Editing a minibinder against a MarR family transcriptional regulator

The surface this binder covers on its target, a DNA-binding transcriptional regulator of the MarR family, is mostly helical. One stretch is rich in glycine and alanine, with a tyrosine toward one end and an arginine at the other, and beside it lies the end of another helix. All structures and binding effects described here are computed rather than measured.

Target sequence: MAGKEPSGVQAPPAGPVPNGGPHPLVRLLQDFTIEANRYVDAAGGRKDMHRTDLNALAVIMRHTAKGSVVTPGILRKELHLSSPATTALIDRLDSSGHVVRERGTSDRRQVQLKMTPKAYQEGGAIFGPLARHMGTAMASFSEDELETVSRFMTAMVAATVAARDETSSE

Starting binder, 73 residues: MKEKLEELYEYLKEKYKEKGIDERANPKELLEHLQHLIDNADKYSDDELEDYGAFFYMMFMAIVAAAEEEEQQ

The predicted pose of the binder on its target:
């Protein structure tokens, strides 16, 4: 066990709270989730978009930028939605001009989903201010600190998805 | 502010080349949409264009990070 240094070295992270309460980071994750949802609801509501709509656009954009084809099946899997819910979501985004359906050139039965310029513009209007504020906040952290936080957040996202998948199989 | 978005476009294009991402990711869609915004910049205020710049930069960093994770697998 490494001892504490008296010269102002920050104490190592503590494990679970001694009395069995949740780790303080769990409360911070809950606070962040609450505030992120409040932001998205407020900003998305002004653009007549729901949180699920914005999540779908983010998935489509990420896969498209990676050179991956985005299909309704991929979207359904990524968002953990039923097939009817996925179809309704895609129909809504198509109807509002955010997404277009295209047939694959190699496989004409394959439906591909692409974002429109309108979707990028509205995503920028909704998430631009958030990106700016978060960028400013992150600028006060070192690359090493942000790398550690990135590993932590990645693990928490994966744990949340795993918990959701276990519950849904019941 | 249009000029700043044009600078961002060239910065992102160069960073994609520098990172070798062209072979592992397709930045053309992101850059095409940024170009579309630039072509229509006169429809937006300077504050809106600044927010869009932050948005495109954050998306770029997410794409680079994802591509680097796939390379390490």
């Amino acid at each position: 066990m490494a001892g504490k240094e008296p010269s102002g070295v920050q104490a190592p992270p503590a494990g679970p709270v001694p009395n069995g309460g949740p780790h303080p980071l769990v409360r911070l994750l809950q606070d962040f989730t609450i505030e992120a949802n409040r932001y998205v609801d407020a900003a998305g509501g002004r653009k007549d978009m729901h949180r699920t709509d914005l999540n779908a656009l983010a998935v489509i954009m990420r896969h498209t930028a990676k050179g991956s084809v985005v299909t309704p099946g991929i979207l359904r899997k990524e968002l953990h939605l039923s097939s009817p819910a996925t179809t309704a979501l895609i129909d809504r985004l198509d109807s509002s001009g955010h997404v277009v359906r295209e047939r694959g050139t190699s496989d004409r039965r394959q439906v591909q989903l692409k974002m429109t310029p309108k979707a990028y513009q509205e995503g920028g209007a909704i998430f631009g201010p958030l990106a700016r504020h978060m960028g400013t906040a992150m600028a006060s952290f070192s690359e090493d600190e942000l790398e550690t936080v990135s590993r932590f957040m990645t693990a928490m996202v994966a744990a949340t998805v795993a918990a959701r998948d276990e519950t849904s199989s019941e | 502010m249009k000029e700043k978005l044009e600078e961002l476009y060239e910065y992102l294009k160069e960073k994609y080349k520098e990172k070798g991402i062209d072979e592992r990711a397709n930045p053309k869609e992101l850059l095409e949409h940024l170009q579309h915004l630039i072509d229509n910049a006169d429809k937006y205020s300077d504050d809106e264009l600044e927010d869009y710049g932050a948005f495109f930069y954050m998306m770029f960093m997410a794409i680079v990070a994802a591509a680097e994770e796939e390379e390490q697998q």

The binder's third helix runs along target Gly123 to Arg132 and reaches target Met61 and Ala65. Its second helix faces target Thr64, Pro117 and Tyr120. Each variant is made from, and compared with, the working design, meaning the best binder so far.

1. Phe55Asn + Phe56Leu replaces two rings: Phe55 lies on target Gly123, Gly124 and Phe127, and Phe56 on target Tyr120. The pair is predicted to diminish binding and is dropped. No reliable pose emerges. Glycines leave a flat surface that a ring probably covers better than a small polar amide, though either edit could be responsible.

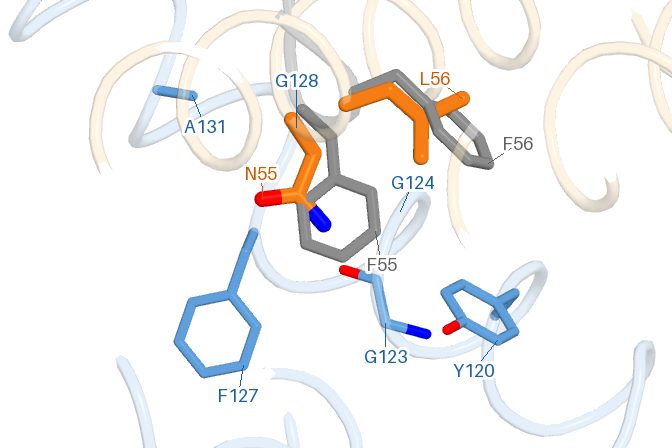
Phe55Asn + Phe56Leu overlaid on the earlier pose near target Tyr120, Gly124 and Phe127, with old side chains gray, new ones orange and target residues blue. These views use one predicted model apiece and draw its polar contacts as dashes; the text follows the consensus of the predictions, so the two can differ.

2. Ala25Pro + Leu37Thr alters the second helix, where Ala25 grazes target Ala65 and Lys66 and Leu37 makes no lasting contact. The variant is predicted to stabilize the complex and becomes the working design. Neither new residue steadily touches the target, but binder Asn26 gains a hydrogen bond to the backbone of target Thr64, suggesting a subtle repositioning of the helix.

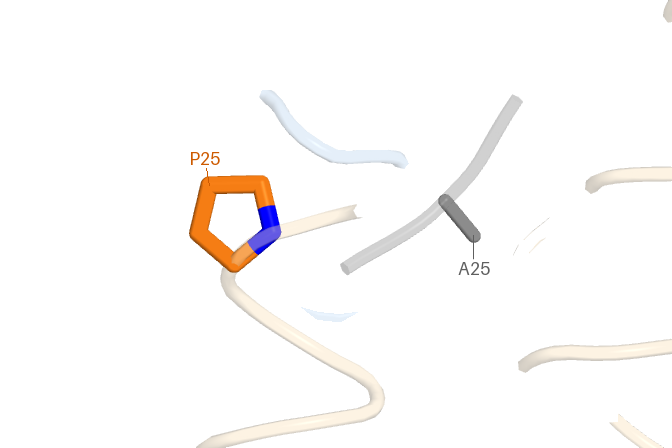
Ala25Pro, with the old binder overlaid on the new pose and no target residue near enough to draw.

3. In Glu29Asp + Ala66Arg, the original glutamate brushes target Thr64 and the alanine rests on target Lys66. The edits are predicted to destabilize the complex and are discarded. Asp29 hydrogen bonds to target Tyr120, while Arg66 stays against target Lys66, where neighboring positive charges may outweigh that gain.

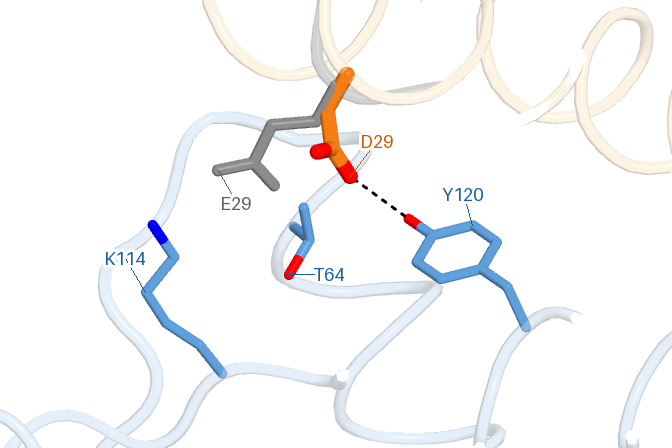
Glu29Asp beside target Thr64, Lys114 and Tyr120.

4. Glu29Tyr + Leu30Arg + Ala54Thr changes light contacts with target Thr64 and Tyr120, plus an alanine seated on target Ala131 and Arg132. It is predicted to diminish binding sharply and is set aside. The binder cannot be placed confidently. Every side chain grows, so crowding is plausible, but its source is unclear.

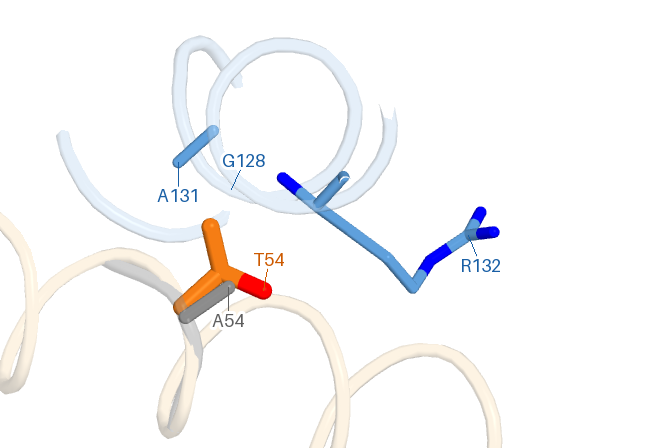
Ala54Thr overlaid on the earlier pose by target Gly128, Ala131 and Arg132.

5. Asn26Ser + Phe55Glu + Glu70Asp replaces the asparagine bonded to target Thr64, the ring over target Gly123, Gly124 and Phe127, and a glutamate without steady contacts. This combination is predicted to destabilize the complex greatly and is not kept. With no dependable pose, one can only suspect the cost of burying a charge where the ring sat.

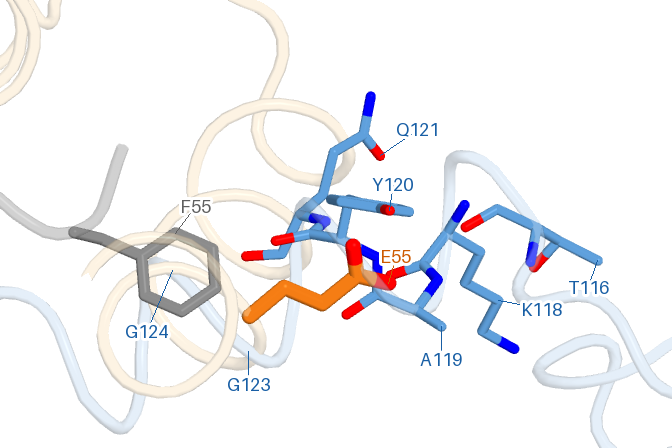
Phe55Glu overlaid on the earlier pose near target Tyr120, Gly123 and Gly124.

6. Glu29Lys + Glu50Asp + Ala54Glu edits residues that respectively graze target Thr64, lean on target Arg132, and sit against target Ala131 and Arg132. It is predicted to diminish binding severely, so the working design stands. The pose is uncertain. Although glutamate could attract the arginine, position 54 may lack room for it.

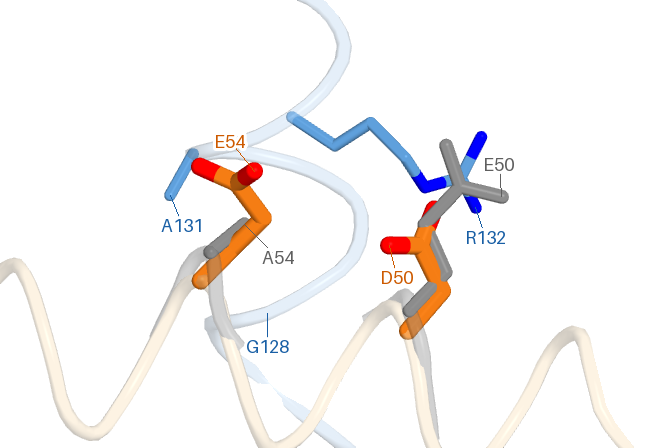
Ala54Glu + Glu50Asp with target Gly128, Ala131 and Arg132.

7. His33Asn swaps out a ring lying against target Pro117 and Tyr120. This single edit is predicted to boost binding strongly and is carried forward. Asn33 touches only the tyrosine, while binder Asn26 gains a hydrogen bond to the backbone of target Ala65 and binder Glu29 gains one to target Tyr120. The smaller side chain probably lets the helix settle so that its neighbors reach these partners.

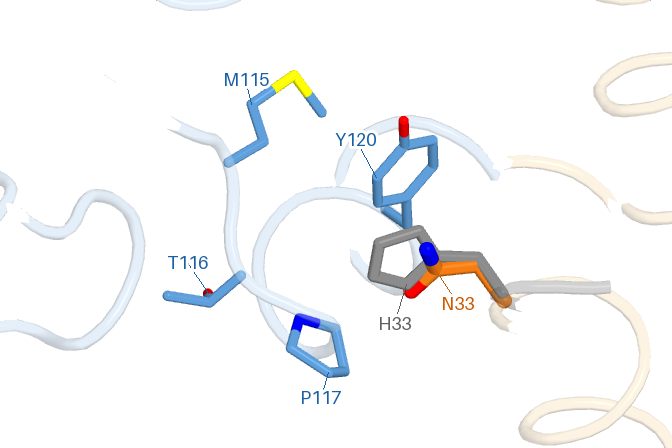
His33Asn beside target Pro117 and Tyr120.

8. Tyr44Trp + Phe56Leu changes a loop tyrosine that hydrogen bonds to target Gln121 and a ring skimming target Tyr120. The pair is predicted to destabilize the complex markedly and is dropped. Trp44 keeps the contact without the bond, and binder Tyr52 loses both its bond to the backbone of target Gln121 and its contact with target Gly124. Either edit might disturb this polar network.

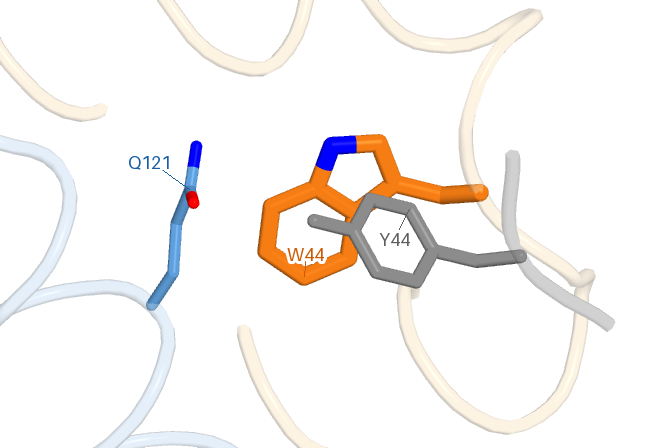
Tyr44Trp next to target Gln121.

9. Asn33His + Asp51Asn edits the asparagine on target Tyr120 and an aspartate that lies on target Gly128 and Pro129 and forms a salt bridge with target Arg132. The variant is predicted to diminish binding and is discarded. His33 regains target Pro117, binder Asn26 loses its bond to target Ala65, and Asn51 holds the arginine by a hydrogen bond instead. Restoring histidine could explain the loss alone, leaving the salt bridge's value unsettled.

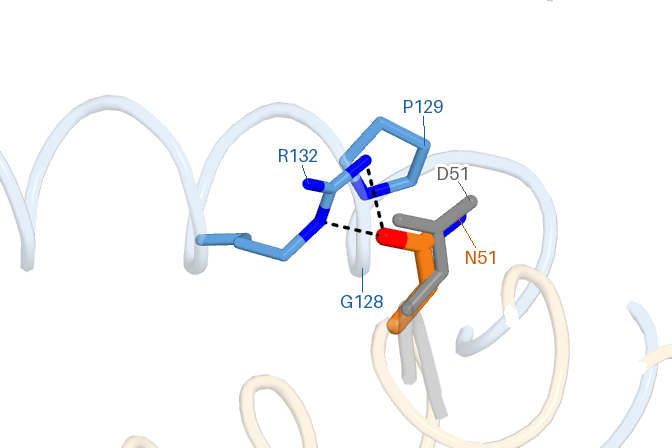
Asp51Asn with target Gly128, Pro129 and Arg132.

10. His36Leu + Ala66Tyr replaces residues resting on target Pro117 and Lys66, respectively. Together they are predicted to stabilize the complex, and both are kept. Leu36 stays on the proline, Tyr66 spans target Ala65 and Lys66, and binder Asn26 reaches target Gly67. Leucine plausibly suits the nonpolar proline ring, and tyrosine may cover the lysine's carbon chain.

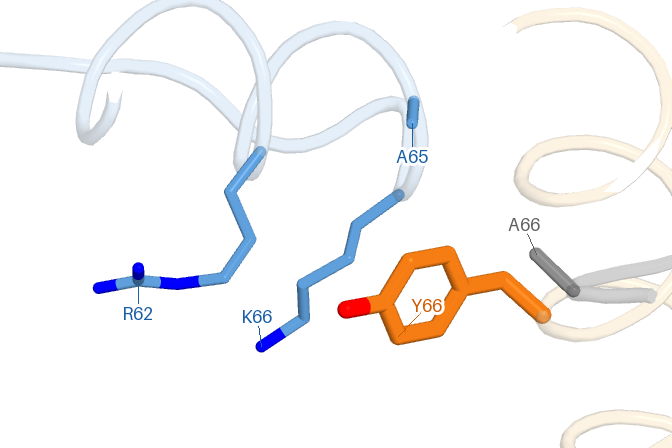
Ala66Tyr near target Arg62, Ala65 and Lys66.

11. Glu29Thr + Ala54Gly + Phe55Trp alters the glutamate bonded to target Tyr120, the alanine on target Ala131 and Arg132, and the ring on the target's glycine patch, Phe127 and Met61. The set is predicted to diminish binding steeply and is rejected. No trustworthy pose results. Glycine may loosen the helix, tryptophan may be too large, or threonine too short.

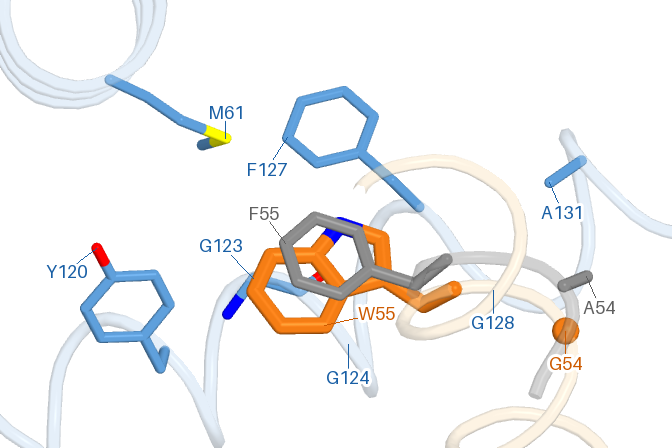
Phe55Trp + Ala54Gly among target Met61, Gly124, Phe127 and Ala131.

12. Ala54Ile alone enlarges the side chain facing target Ala131 and Arg132. It is predicted to destabilize the complex severely, so alanine stays. Ile54 keeps the same partners, and binder Asn26 and Phe55 even add contacts with target Thr64 and Tyr120, respectively. The contacts do not explain the loss, but a branched side chain may strain a spot sized for a methyl group.

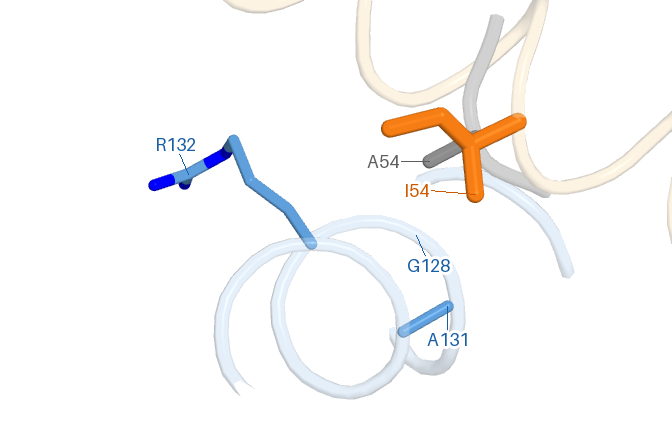
Ala54Ile against target Gly128, Ala131 and Arg132.

13. Glu29Asp + Glu50Arg + Phe56Val changes the glutamate bonded to target Tyr120, another lying on target Arg132, and the ring grazing that tyrosine. The variant is predicted to diminish binding greatly and is dropped. Asp29 switches to a salt bridge with target Lys114, Arg50 sits close to target Arg132, and Val56 loses steady contact. Binder Asn26 and Tyr52 lose their bonds to the backbone of target Ala65 and Gln121. Charge repulsion and shifted seating may both contribute.

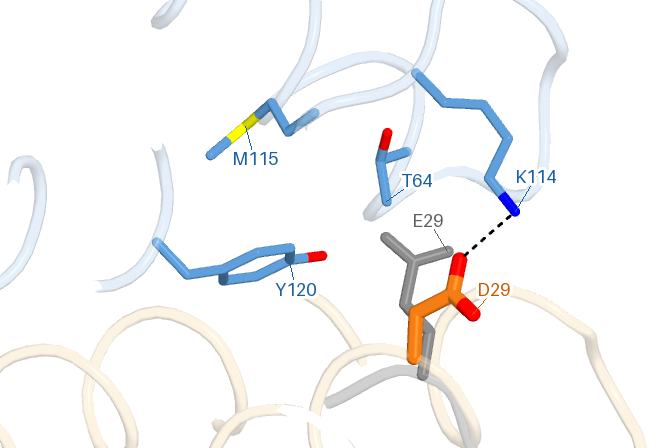
Glu29Asp with target Thr64, Lys114, Met115 and Tyr120.

14. Met59Phe replaces a side chain that only brushes target Met61 and Tyr120. It is predicted to leave binding about unchanged, and methionine remains. Phe59 lies against both, plus target Thr64 and Ala65, so broader contact need not mean a better design.

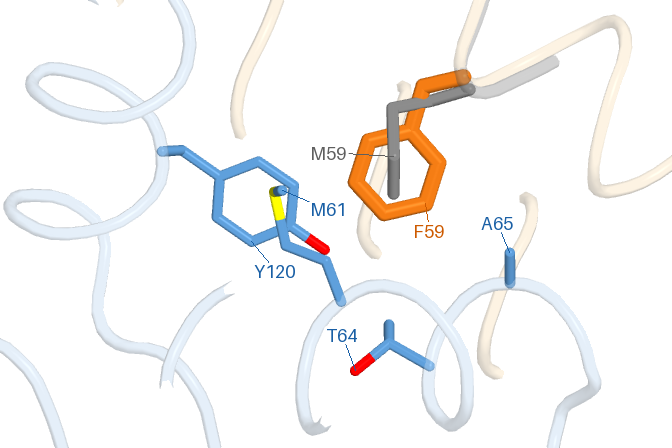
Met59Phe among target Met61, Thr64, Ala65 and Tyr120.

15. Tyr16Phe + Pro27Ala + Leu30Ile edits two residues without steady target contacts and a leucine skimming target Tyr120. The trio is predicted to boost binding and joins the working design. Ile30 rests more fully on the tyrosine, and binder Asn26 settles against target Thr64. Isoleucine's shape may fit better, or removing proline may relax the helix; the effects are not separated.

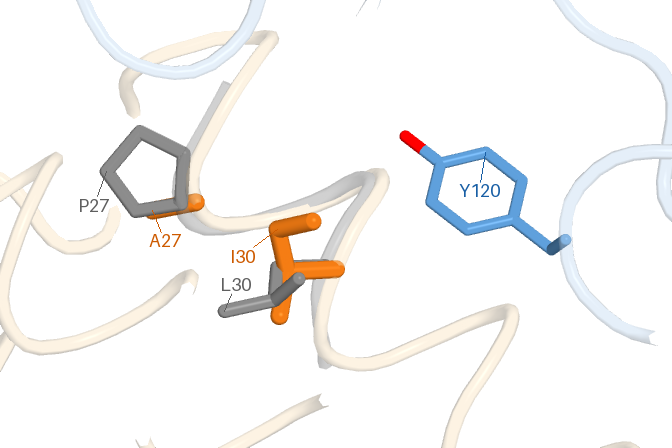
Leu30Ile + Pro27Ala with target Tyr120.

16. Met59Phe returns in this new background, where methionine rests on target Met61. The complex is predicted to be about as stable as before, and the edit is not adopted. The ring again adds target Thr64, Ala65 and Tyr120, but binder Ile30 loses that tyrosine, possibly offsetting any gain.

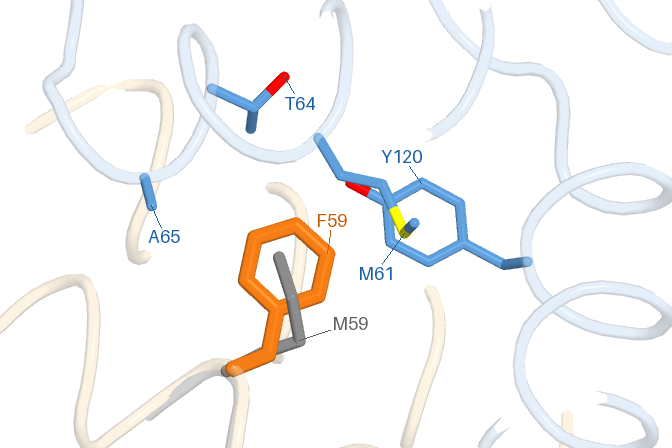
Met59Phe beside target Met61, Thr64, Ala65 and Tyr120.

17. Tyr52Leu + Met59Phe replaces that same methionine and a tyrosine that lies on target Gln121 and Gly124 and bonds to the glutamine's backbone. Predicted binding holds roughly level, so the working design stands. Leu52 retains both neighbors without the bond, and Phe59 spreads as before. That bond appears dispensable, at least alongside Phe59.

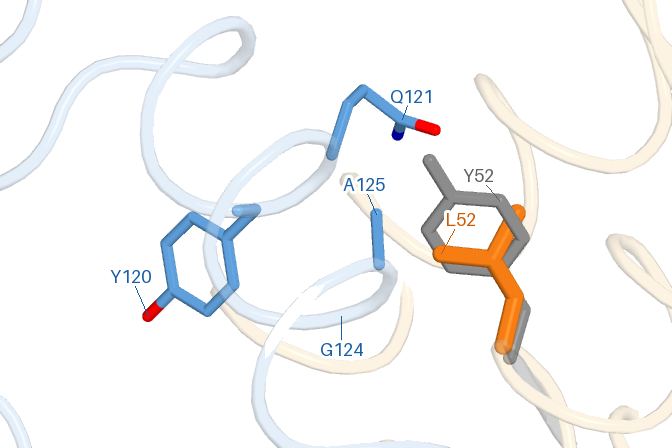
Tyr52Leu near target Tyr120, Gln121, Gly124 and Ala125.

The best design is variant 15, carrying Tyr16Phe + Ala25Pro + Pro27Ala + Leu30Ile + His33Asn + His36Leu + Leu37Thr + Ala66Tyr. It is predicted to bind far better than the starting binder, with a confidently modelled interface.

Final sequence: MKEKLEELYEYLKEKFKEKGIDERPNAKEILENLQLTIDNADKYSDDELEDYGAFFYMMFMAIVAYAEEEEQQ

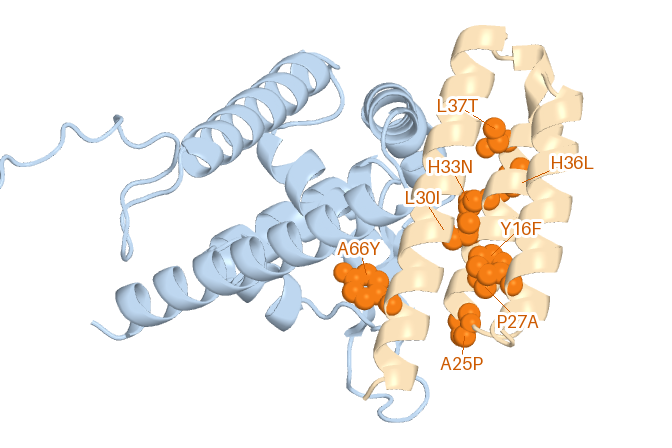
The whole final complex, with the target pale blue, the binder pale orange and side chains that differ from the start as orange spheres.

On the binder's third helix, the predictions favor alanine at 54 against target Ala131 and Arg132, and phenylalanine at 55 over the target's glycine patch, although 55 is never edited alone. Acidic residues at 50 and 51 complement target Arg132. Binder Met58, Ile63 and Tyr66 supply further packing, while 59 accepts methionine or phenylalanine and, with the latter, 52 accepts tyrosine or leucine.

On the second helix, the clearest preference is asparagine over histidine at 33. It joins binder Glu29 and Ile30 around target Tyr120, while binder Asn26 bonds to the backbone of target Thr64 and Ala65 and binder Leu36 covers target Pro117.

Above all, the predictions favor avoiding bulk at binder position 54. On the weaker evidence of combined edits, they also disfavor polar residues at 55, positive charges facing target Lys66 or Arg132, and replacing binder Glu29, Tyr44 or Phe56.